Designing a nanobody against a bacterial amidase domain

The surface this nanobody covers combines the face of a helix with neighbouring strands and loops, mixing hydrophobic patches with charged side chains. It belongs to a bacterial N-acetylmuramoyl-L-alanine amidase domain-containing protein. Every structure and outcome here is a model's computed estimate, and none is a laboratory measurement.

Target sequence: MRKINKIIVHCSDSDIEAHQDISVIDYWHRERGFAMVGYHYFITWDGTIQKGRDLERVGAHCVGQNADSIGICLGGRHKFTKVQFTTLKALLFDLITRFNLRTTDVYPHNHFDKNKTCPNFDLDKI

Starting nanobody: QVQLQESGGGLVQAGGSLRLSCAASGNTSDLYLMGWYRQAPGKEREFVAAINIRGKTFYADSVKGRFTISRDNAKNTVYLQMNSLKPEDTAVYYCASLTSSYWGQGTQVTVSS

The predicted pose of the binder on its target:
Amino acid sequence: MRKINKIIVHCSDSDIEAHQDISVIDYWHRERGFAMVGYHYFITWDGTIQKGRDLERVGAHCVGQNADSIGICLGGRHKFTKVQFTTLKALLFDLITRFNLRTTDVYPHNHFDKNKTCPNFDLDKI
Amino acid sequence: QVQLQESGGGLVQAGGSLRLSCAASGNTSDLYLMGWYRQAPGKEREFVAAINIRGKTFYADSVKGRFTISRDNAKNTVYLQMNSLKPEDTAVYYCASLTSSYWGQGTQVTVSS
Repeated sequence: MRKINKIIVHCSDSDIEAHQDISVIDYWHRERGFAMVGYHYFITWDGTIQKGRDLERVGAHCVGQNADSIGICLGGRHKFTKVQFTTLKALLFDLITRFNLRTTDVYPHNHFDKNKTCPNFDLDKI
Repeated sequence: QVQLQESGGGLVQAGGSLRLSCAASGNTSDLYLMGWYRQAPGKEREFVAAINIRGKTFYADSVKGRFTISRDNAKNTVYLQMNSLKPEDTAVYYCASLTSSYWGQGTQVTVSS
């Protein structure tokens, strides 16, 4: 198992209902030249967690940060549901426990990429 | 691979109670975050409750205070105690391993007024 030091939270940047599916993200990432979806988890509007890359595999979601991070993406741009945040918290708590992390090891994507607003919600308020 | 089998669904009067069970079999070593979803006819599936391996619980607002999720790790079984049932709780209830994307076949819960 690779060393996990942090979790990075993203959004899909789309409020289109048909885009609430990791297969769409996988298609977008393959068109960009990735082997598959770059995230480890995707959370749809109904709170479903869809598995992306296995945790043992390095992601493709944050330049310079992929080697030791887990990438979680919420479907949405400006529209997010309460159950998405409930299941995000459940998933974060699980991963923090499993990888012996602290809550301060969870970052929004724009912490590392200042040209973006991703994930378009405040991690501190959820 | 993991198989999830729900049981305990049925017909119940409003205000009544049901207890759902979800038995896991197969390679159960990775069942960290378990939970329940439900889907009413013509509606989107929705999150109901989740419980992690250490017993911490998470609930949708619509069921908080009425439903209780629990687990017995020795039996690889997750439970949903549903009290004060309402007609709007009528749905197929699915057990899931949230982080592994395994799903049960579902069990019908029907709450009559």

Numbering runs sequentially along each chain, without an antibody scheme. At the start, the binder's CDRs meet the target helix: Y32 lies against R98, L33 against A90, R54 against T97, and K56 and F58 against F93. Binder framework residues take part too, with R45 forming a salt bridge to target D46 and Y37 resting on target G47 and T48. Each candidate changes the binder and is compared with the best design so far.

1. What happens with Y32L/F58Y, in CDR1 and CDR2? Prediction: Affinity decreases sharply. Binder Y32 originally rests on target R98, and binder F58 on target K89, A90 and F93. The candidate removes one aromatic ring and adds a hydroxyl to the other, and the model finds no reliable placement for it. Either change could be responsible, and neither is kept.

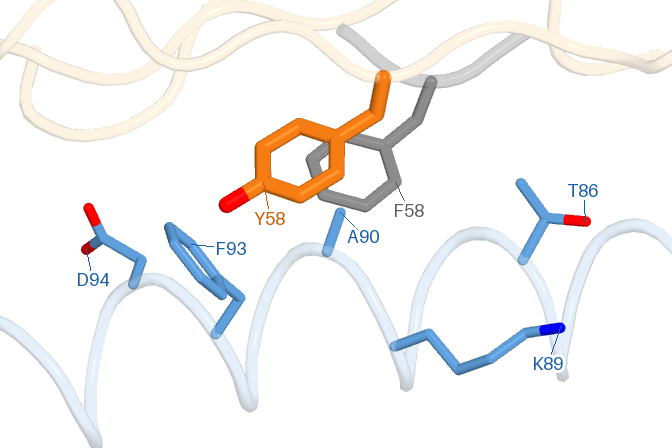
F58Y near target K89, A90 and F93, with the old side chain gray, the new one orange and target residues blue. Only one of the repeated predictions is pictured each time, with dashes for its possible hydrogen bonds; only those that persist from model to model count as bonds in the text.

2. How does Y32E/S101W, in CDR1 and CDR3, fare? Prediction: The pair is expected to hurt greatly. Glutamate could in principle pair with target R98, but it gives up the tyrosine's broad surface. Tryptophan adds bulk where serine only grazes target I49, Q50 and K51. No dependable complex emerges, and the two effects cannot be separated.

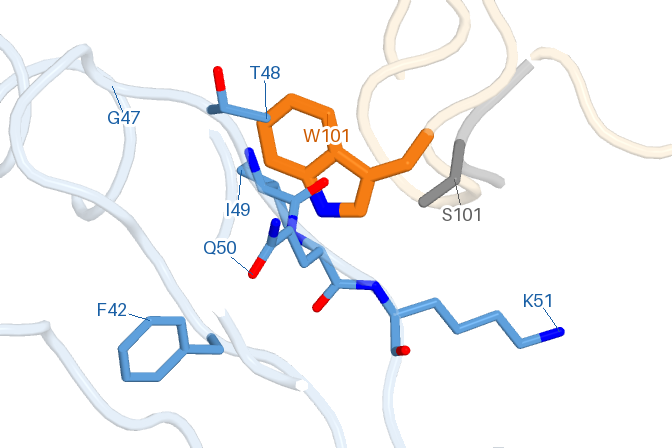
S101W overlaid on the earlier pose, beside target I49, Q50 and K51.

3. What does Y32I do alone? Prediction: Affinity decreases steeply, and the binding arrangement becomes uncertain. This isolates the loss of the tyrosine lying against target R98. Aromatic rings pack well against arginine, and hydrophobicity alone seems a poor substitute, a reading consistent with the leucine and glutamate candidates.

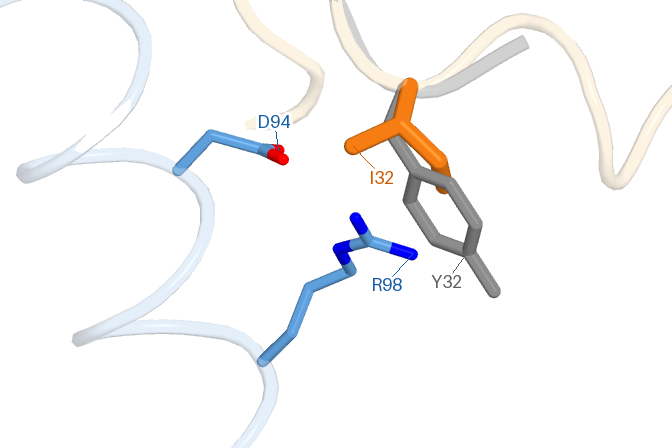
Y32I overlaid on the earlier pose, near target D94 and R98.

4. What follows from T99V in CDR3? Prediction: A large decrease in affinity. Binder T99 packs against target Y41, whereas the valine candidate cannot be placed with confidence. Valine has nearly the same shape but lacks the hydroxyl, so this position may need a polar group. The starting contact alone does not explain so large an effect.

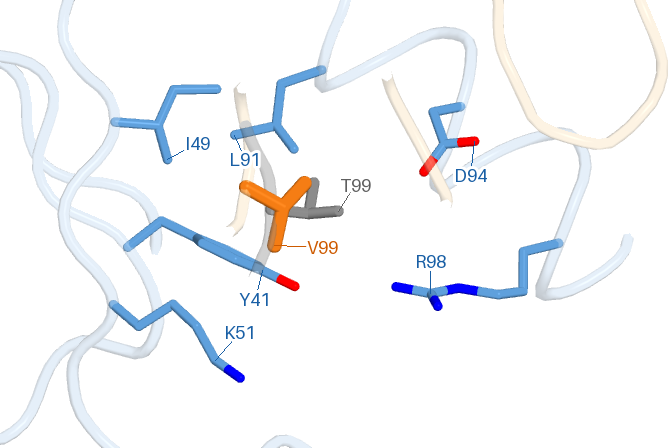
T99V with target Y41, I49, D94 and R98.

5. Where does Y59M/S101N, in CDR2 and CDR3, lead? Prediction: Affinity is essentially unchanged. Methionine brushes target T86 just as tyrosine does, while asparagine loses serine's faint contact with target I49 to K51. Neither original side chain appears to contribute much in this arrangement. The starting nanobody remains the best design so far.

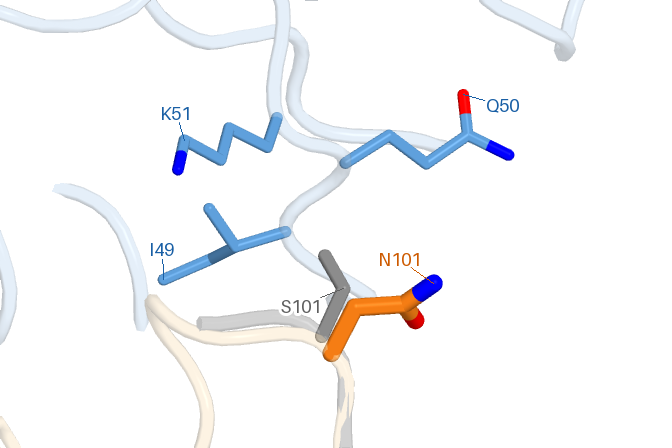
S101N beside target I49, Q50 and K51.

6. What is the effect of F58V/T99D, in CDR2 and CDR3? Prediction: Affinity increases, and both changes are carried forward. Valine keeps only target A90 from the phenylalanine's contacts. Aspartate gives up packing on target Y41 and sits near the like-charged target D94, which would normally be unfavorable. Elsewhere, binder L33 gains target D94, and binder Y37 leaves target G47 and T48 to pack on V83 and hydrogen-bond to T87. This resettling along the helix may explain the gain, but neither change can be credited alone.

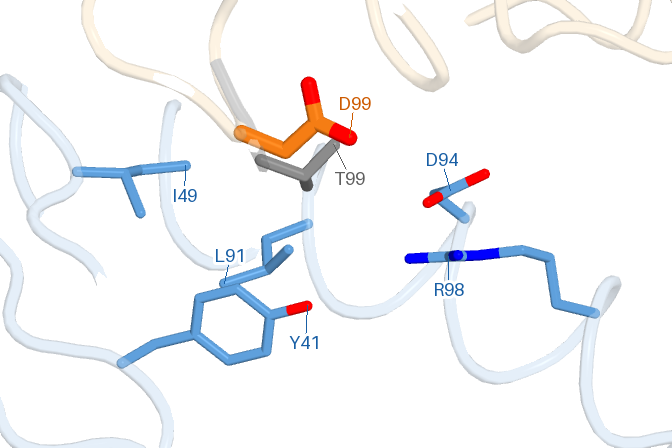
T99D with target Y41, D94 and R98.

7. What comes of N52R in CDR2? Prediction: It is expected to hurt badly. In the best design so far, binder N52 packs on target D94 and hydrogen-bonds to both D94 and T97. Arginine might complement the aspartate's charge, yet no convincing complex forms in the model. It is probably too long for this close polar fit.

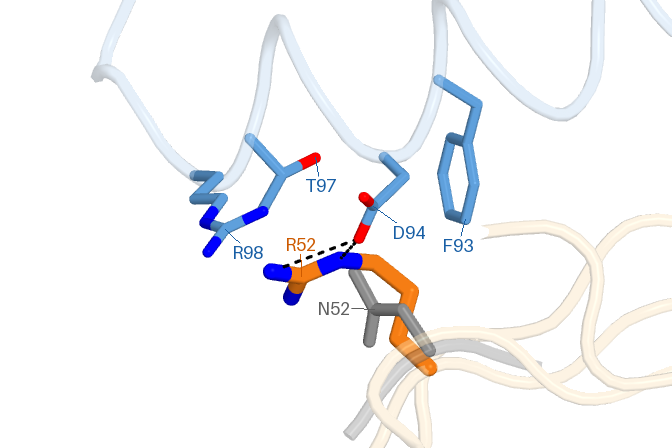
N52R near target F93, D94, T97 and R98.

8. How does S101W perform by itself? Prediction: Affinity decreases greatly. Binder S101 now hydrogen-bonds to the backbone of target I49. Tryptophan removes that hydroxyl and puts a large double ring beside the strand, leaving the placement unresolved. Crowding is a plausible cause.

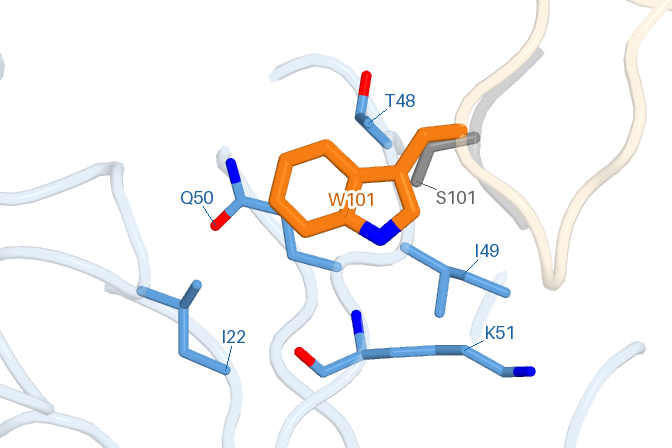
S101W beside target T48, I49, Q50 and K51.

9. What about S101Y? Prediction: This change is expected to hurt severely. Tyrosine has a hydroxyl, but holds it much farther out than the serine that reaches the backbone of target I49. The model again settles on no clear arrangement, suggesting that there is little room for a ring.

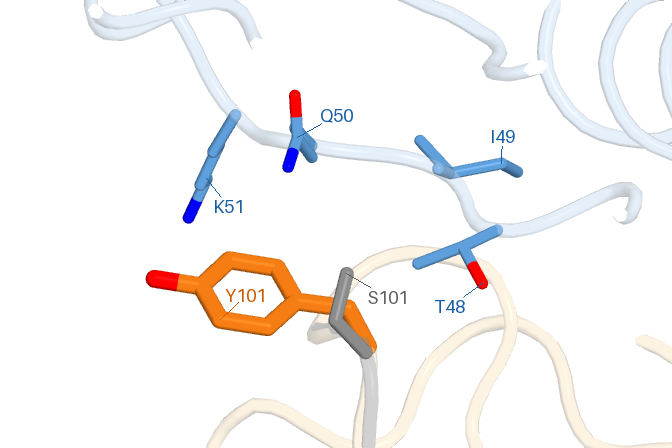
S101Y beside target T48, I49, Q50 and K51.

10. What does N52Y bring? Prediction: A steep decrease in affinity, with no trustworthy placement. A rigid ring replaces the compact amide that bonds to target D94 and T97. As with arginine, the likely difficulty is fitting a larger side chain so near the helix.

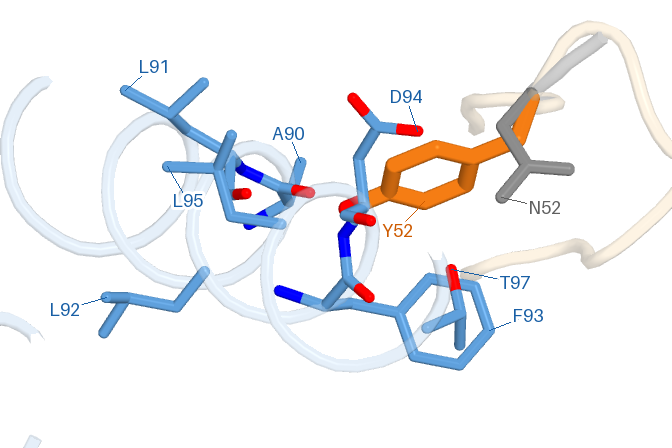
N52Y overlaid on the earlier pose, near target F93, D94 and T97.

11. How does the CDR2 pair N52T/T57S compare? Prediction: Affinity decreases markedly. Threonine packs on target F93 and D94 but lacks the asparagine's hydrogen bonds, and serine loses a slight touch on F93. Binder L33 trades target D94 for L91, while binder Y37 slips from target V83 and T87 back to G47. Small size alone may not suffice at position 52, although T57S could share the blame.

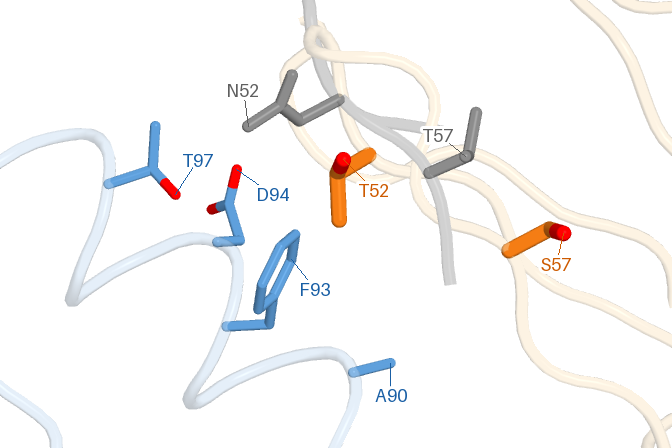
N52T/T57S with target A90, F93, D94 and T97.

12. What results from L98H in CDR3? Prediction: It is expected to hurt, though less than the preceding candidate. Leucine only skims target I49 and A90. Histidine packs more fully on I49, but binder R45 loses its hydrogen bond to the backbone of target D46. A polar ring may suit this hydrophobic spot poorly even when it makes closer contact.

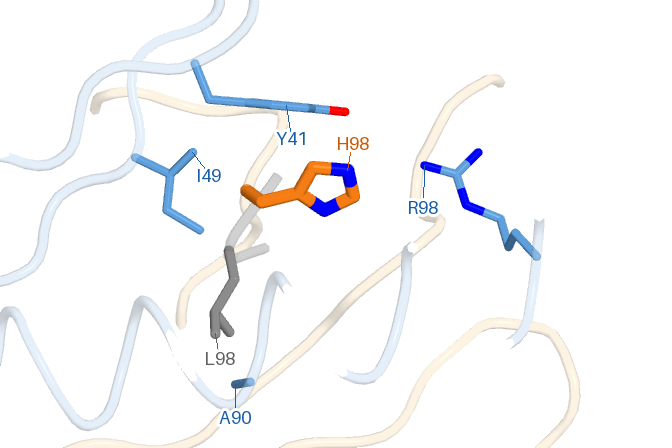
L98H with target Y41, I49 and A90.

13. What happens when N52R/S101Y are combined? Prediction: Affinity decreases sharply, and the complex is poorly defined. The candidate replaces both the amide bonded to target D94 and T97 and the hydroxyl bonded to target I49. Each change is predicted to hurt alone, and neither compensates for the other.

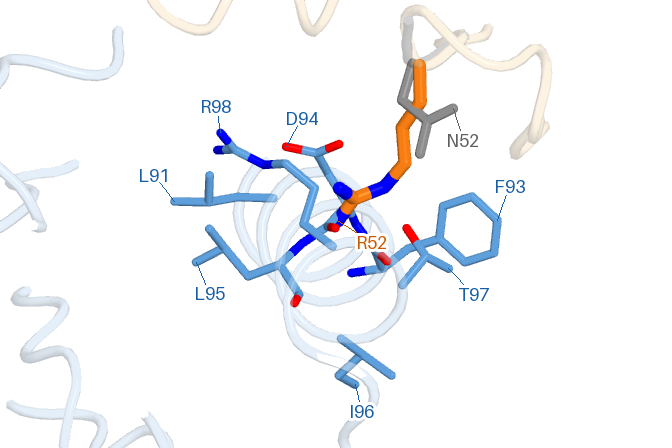
N52R overlaid on the earlier pose, near target F93, D94 and T97.

14. How does L33T in CDR1 fare? Prediction: A large decrease in affinity. Binder L33 lies against target D94 on the helix, and with threonine the model loses a dependable fit. The shorter, more polar side chain probably cannot cover the surface that leucine does.

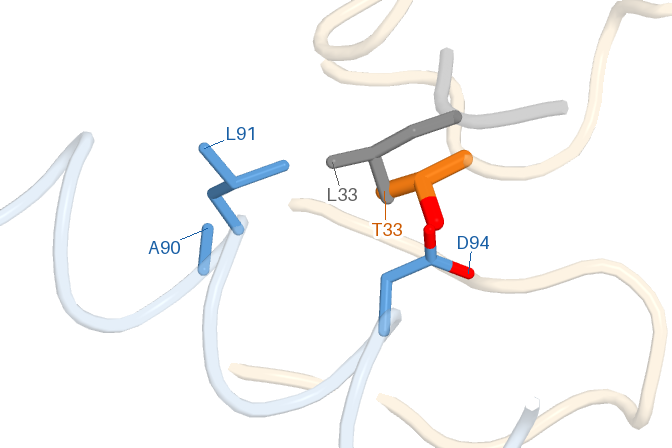
L33T with target A90, L91 and D94.

15. What is the effect of S101G? Prediction: Affinity increases greatly, and the change is carried forward. Glycine gives up the hydrogen bond to target I49 and only brushes T48 and I49, so the contacts do not explain the gain. Removing the side chain may relieve crowding or let CDR3 bend more comfortably. That would fit the large predicted losses with aromatic rings here, though asparagine appears tolerated in the earlier Y59M/S101N candidate.

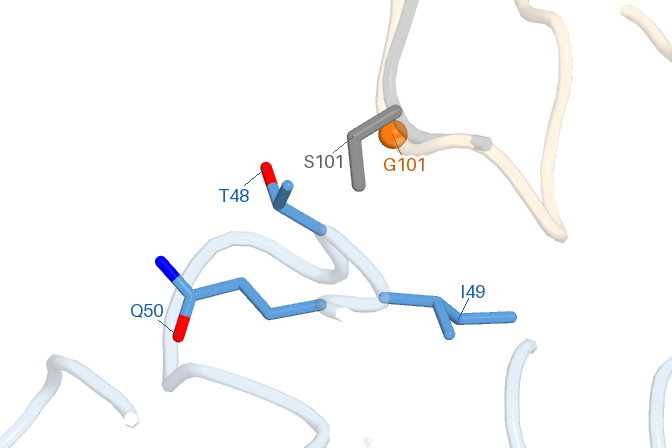
S101G beside target T48, I49 and Q50.

16. What does T57A/L98I, in CDR2 and CDR3, do? Prediction: The pair is expected to help, and it joins the best design so far. Alanine grazes target F93 as threonine does, and isoleucine lightly meets target I49 and T87 instead of I49 and A90. The larger shifts occur in CDR2: binder N52 and V58 now pack on target F93, and binder R54 on target T97. N52 loses its bond to T97, and V58 leaves A90. Better packing around F93 may account for the gain, but the two changes are not tested separately.

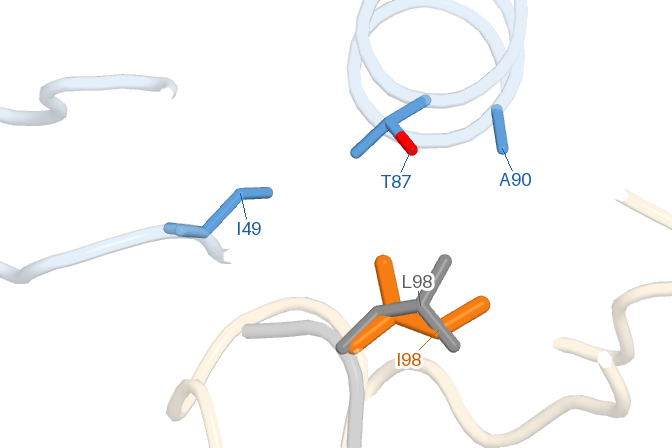
L98I with target I49, T87 and A90.

17. What follows from L33G/V58T, in CDR1 and CDR2? Prediction: Affinity decreases steeply. Glycine exchanges leucine's packing on target A90 and D94 for a backbone hydrogen bond to D94, while threonine still rests on target F93. Binder N52 regains target T97 and binder I98 packs on target A90, but binder W103 loses its bond to target T48. Losing the leucine is the likelier cause, given L33T, although V58T may contribute. Neither change is kept.

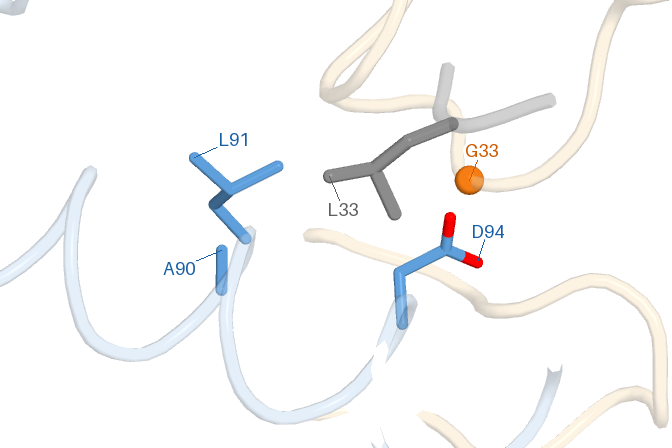
L33G with target A90, L91 and D94.

The best design overall is candidate 16, which carries T57A/F58V/L98I/T99D/S101G. Its interface is modelled with confidence, and its predicted affinity is far above that of the start.

Final nanobody: QVQLQESGGGLVQAGGSLRLSCAASGNTSDLYLMGWYRQAPGKEREFVAAINIRGKAVYADSVKGRFTISRDNAKNTVYLQMNSLKPEDTAVYYCASIDSGYWGQGTQVTVSS

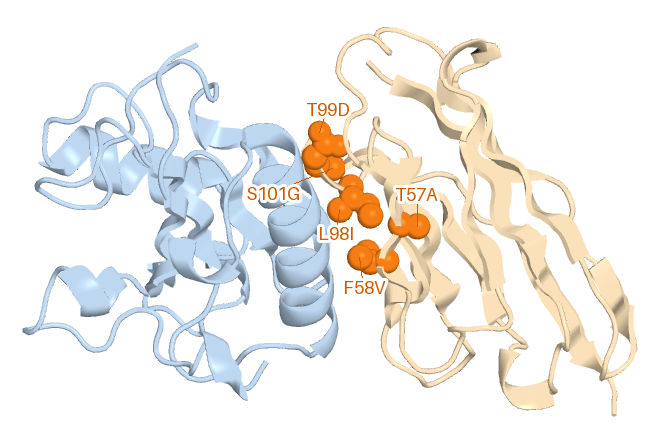
The final complex, with the target pale blue, the binder pale orange and side chains that differ from the start as orange spheres.

The predictions favor a binder that lies closely along the target helix. They prefer tyrosine at binder 32 against target R98, leucine at 33 over target A90 and D94, and asparagine at 52, which joins binder K56 and V58 around target F93. Binder R54 adds packing and a backbone hydrogen bond at target T97. The framework contacts are modelled but never varied directly: binder Y37 meets target V83 and T87, F47 covers T86 and A90, R45 pairs with D46, and W103 bonds to T48.

In CDR3, the predictions favor an aliphatic side chain at 98, a polar one at 99, and glycine at 101 beside the target strand. Support for A57, V58, I98 and D99 comes only from paired changes. The changes expected to hurt are removing the ring at 32, shortening 33, enlarging 52, and placing histidine at 98, valine at 99 or a bulky aromatic at 101. Opposite charges and extra contacts appear less useful on this surface than side chains that fit the space available.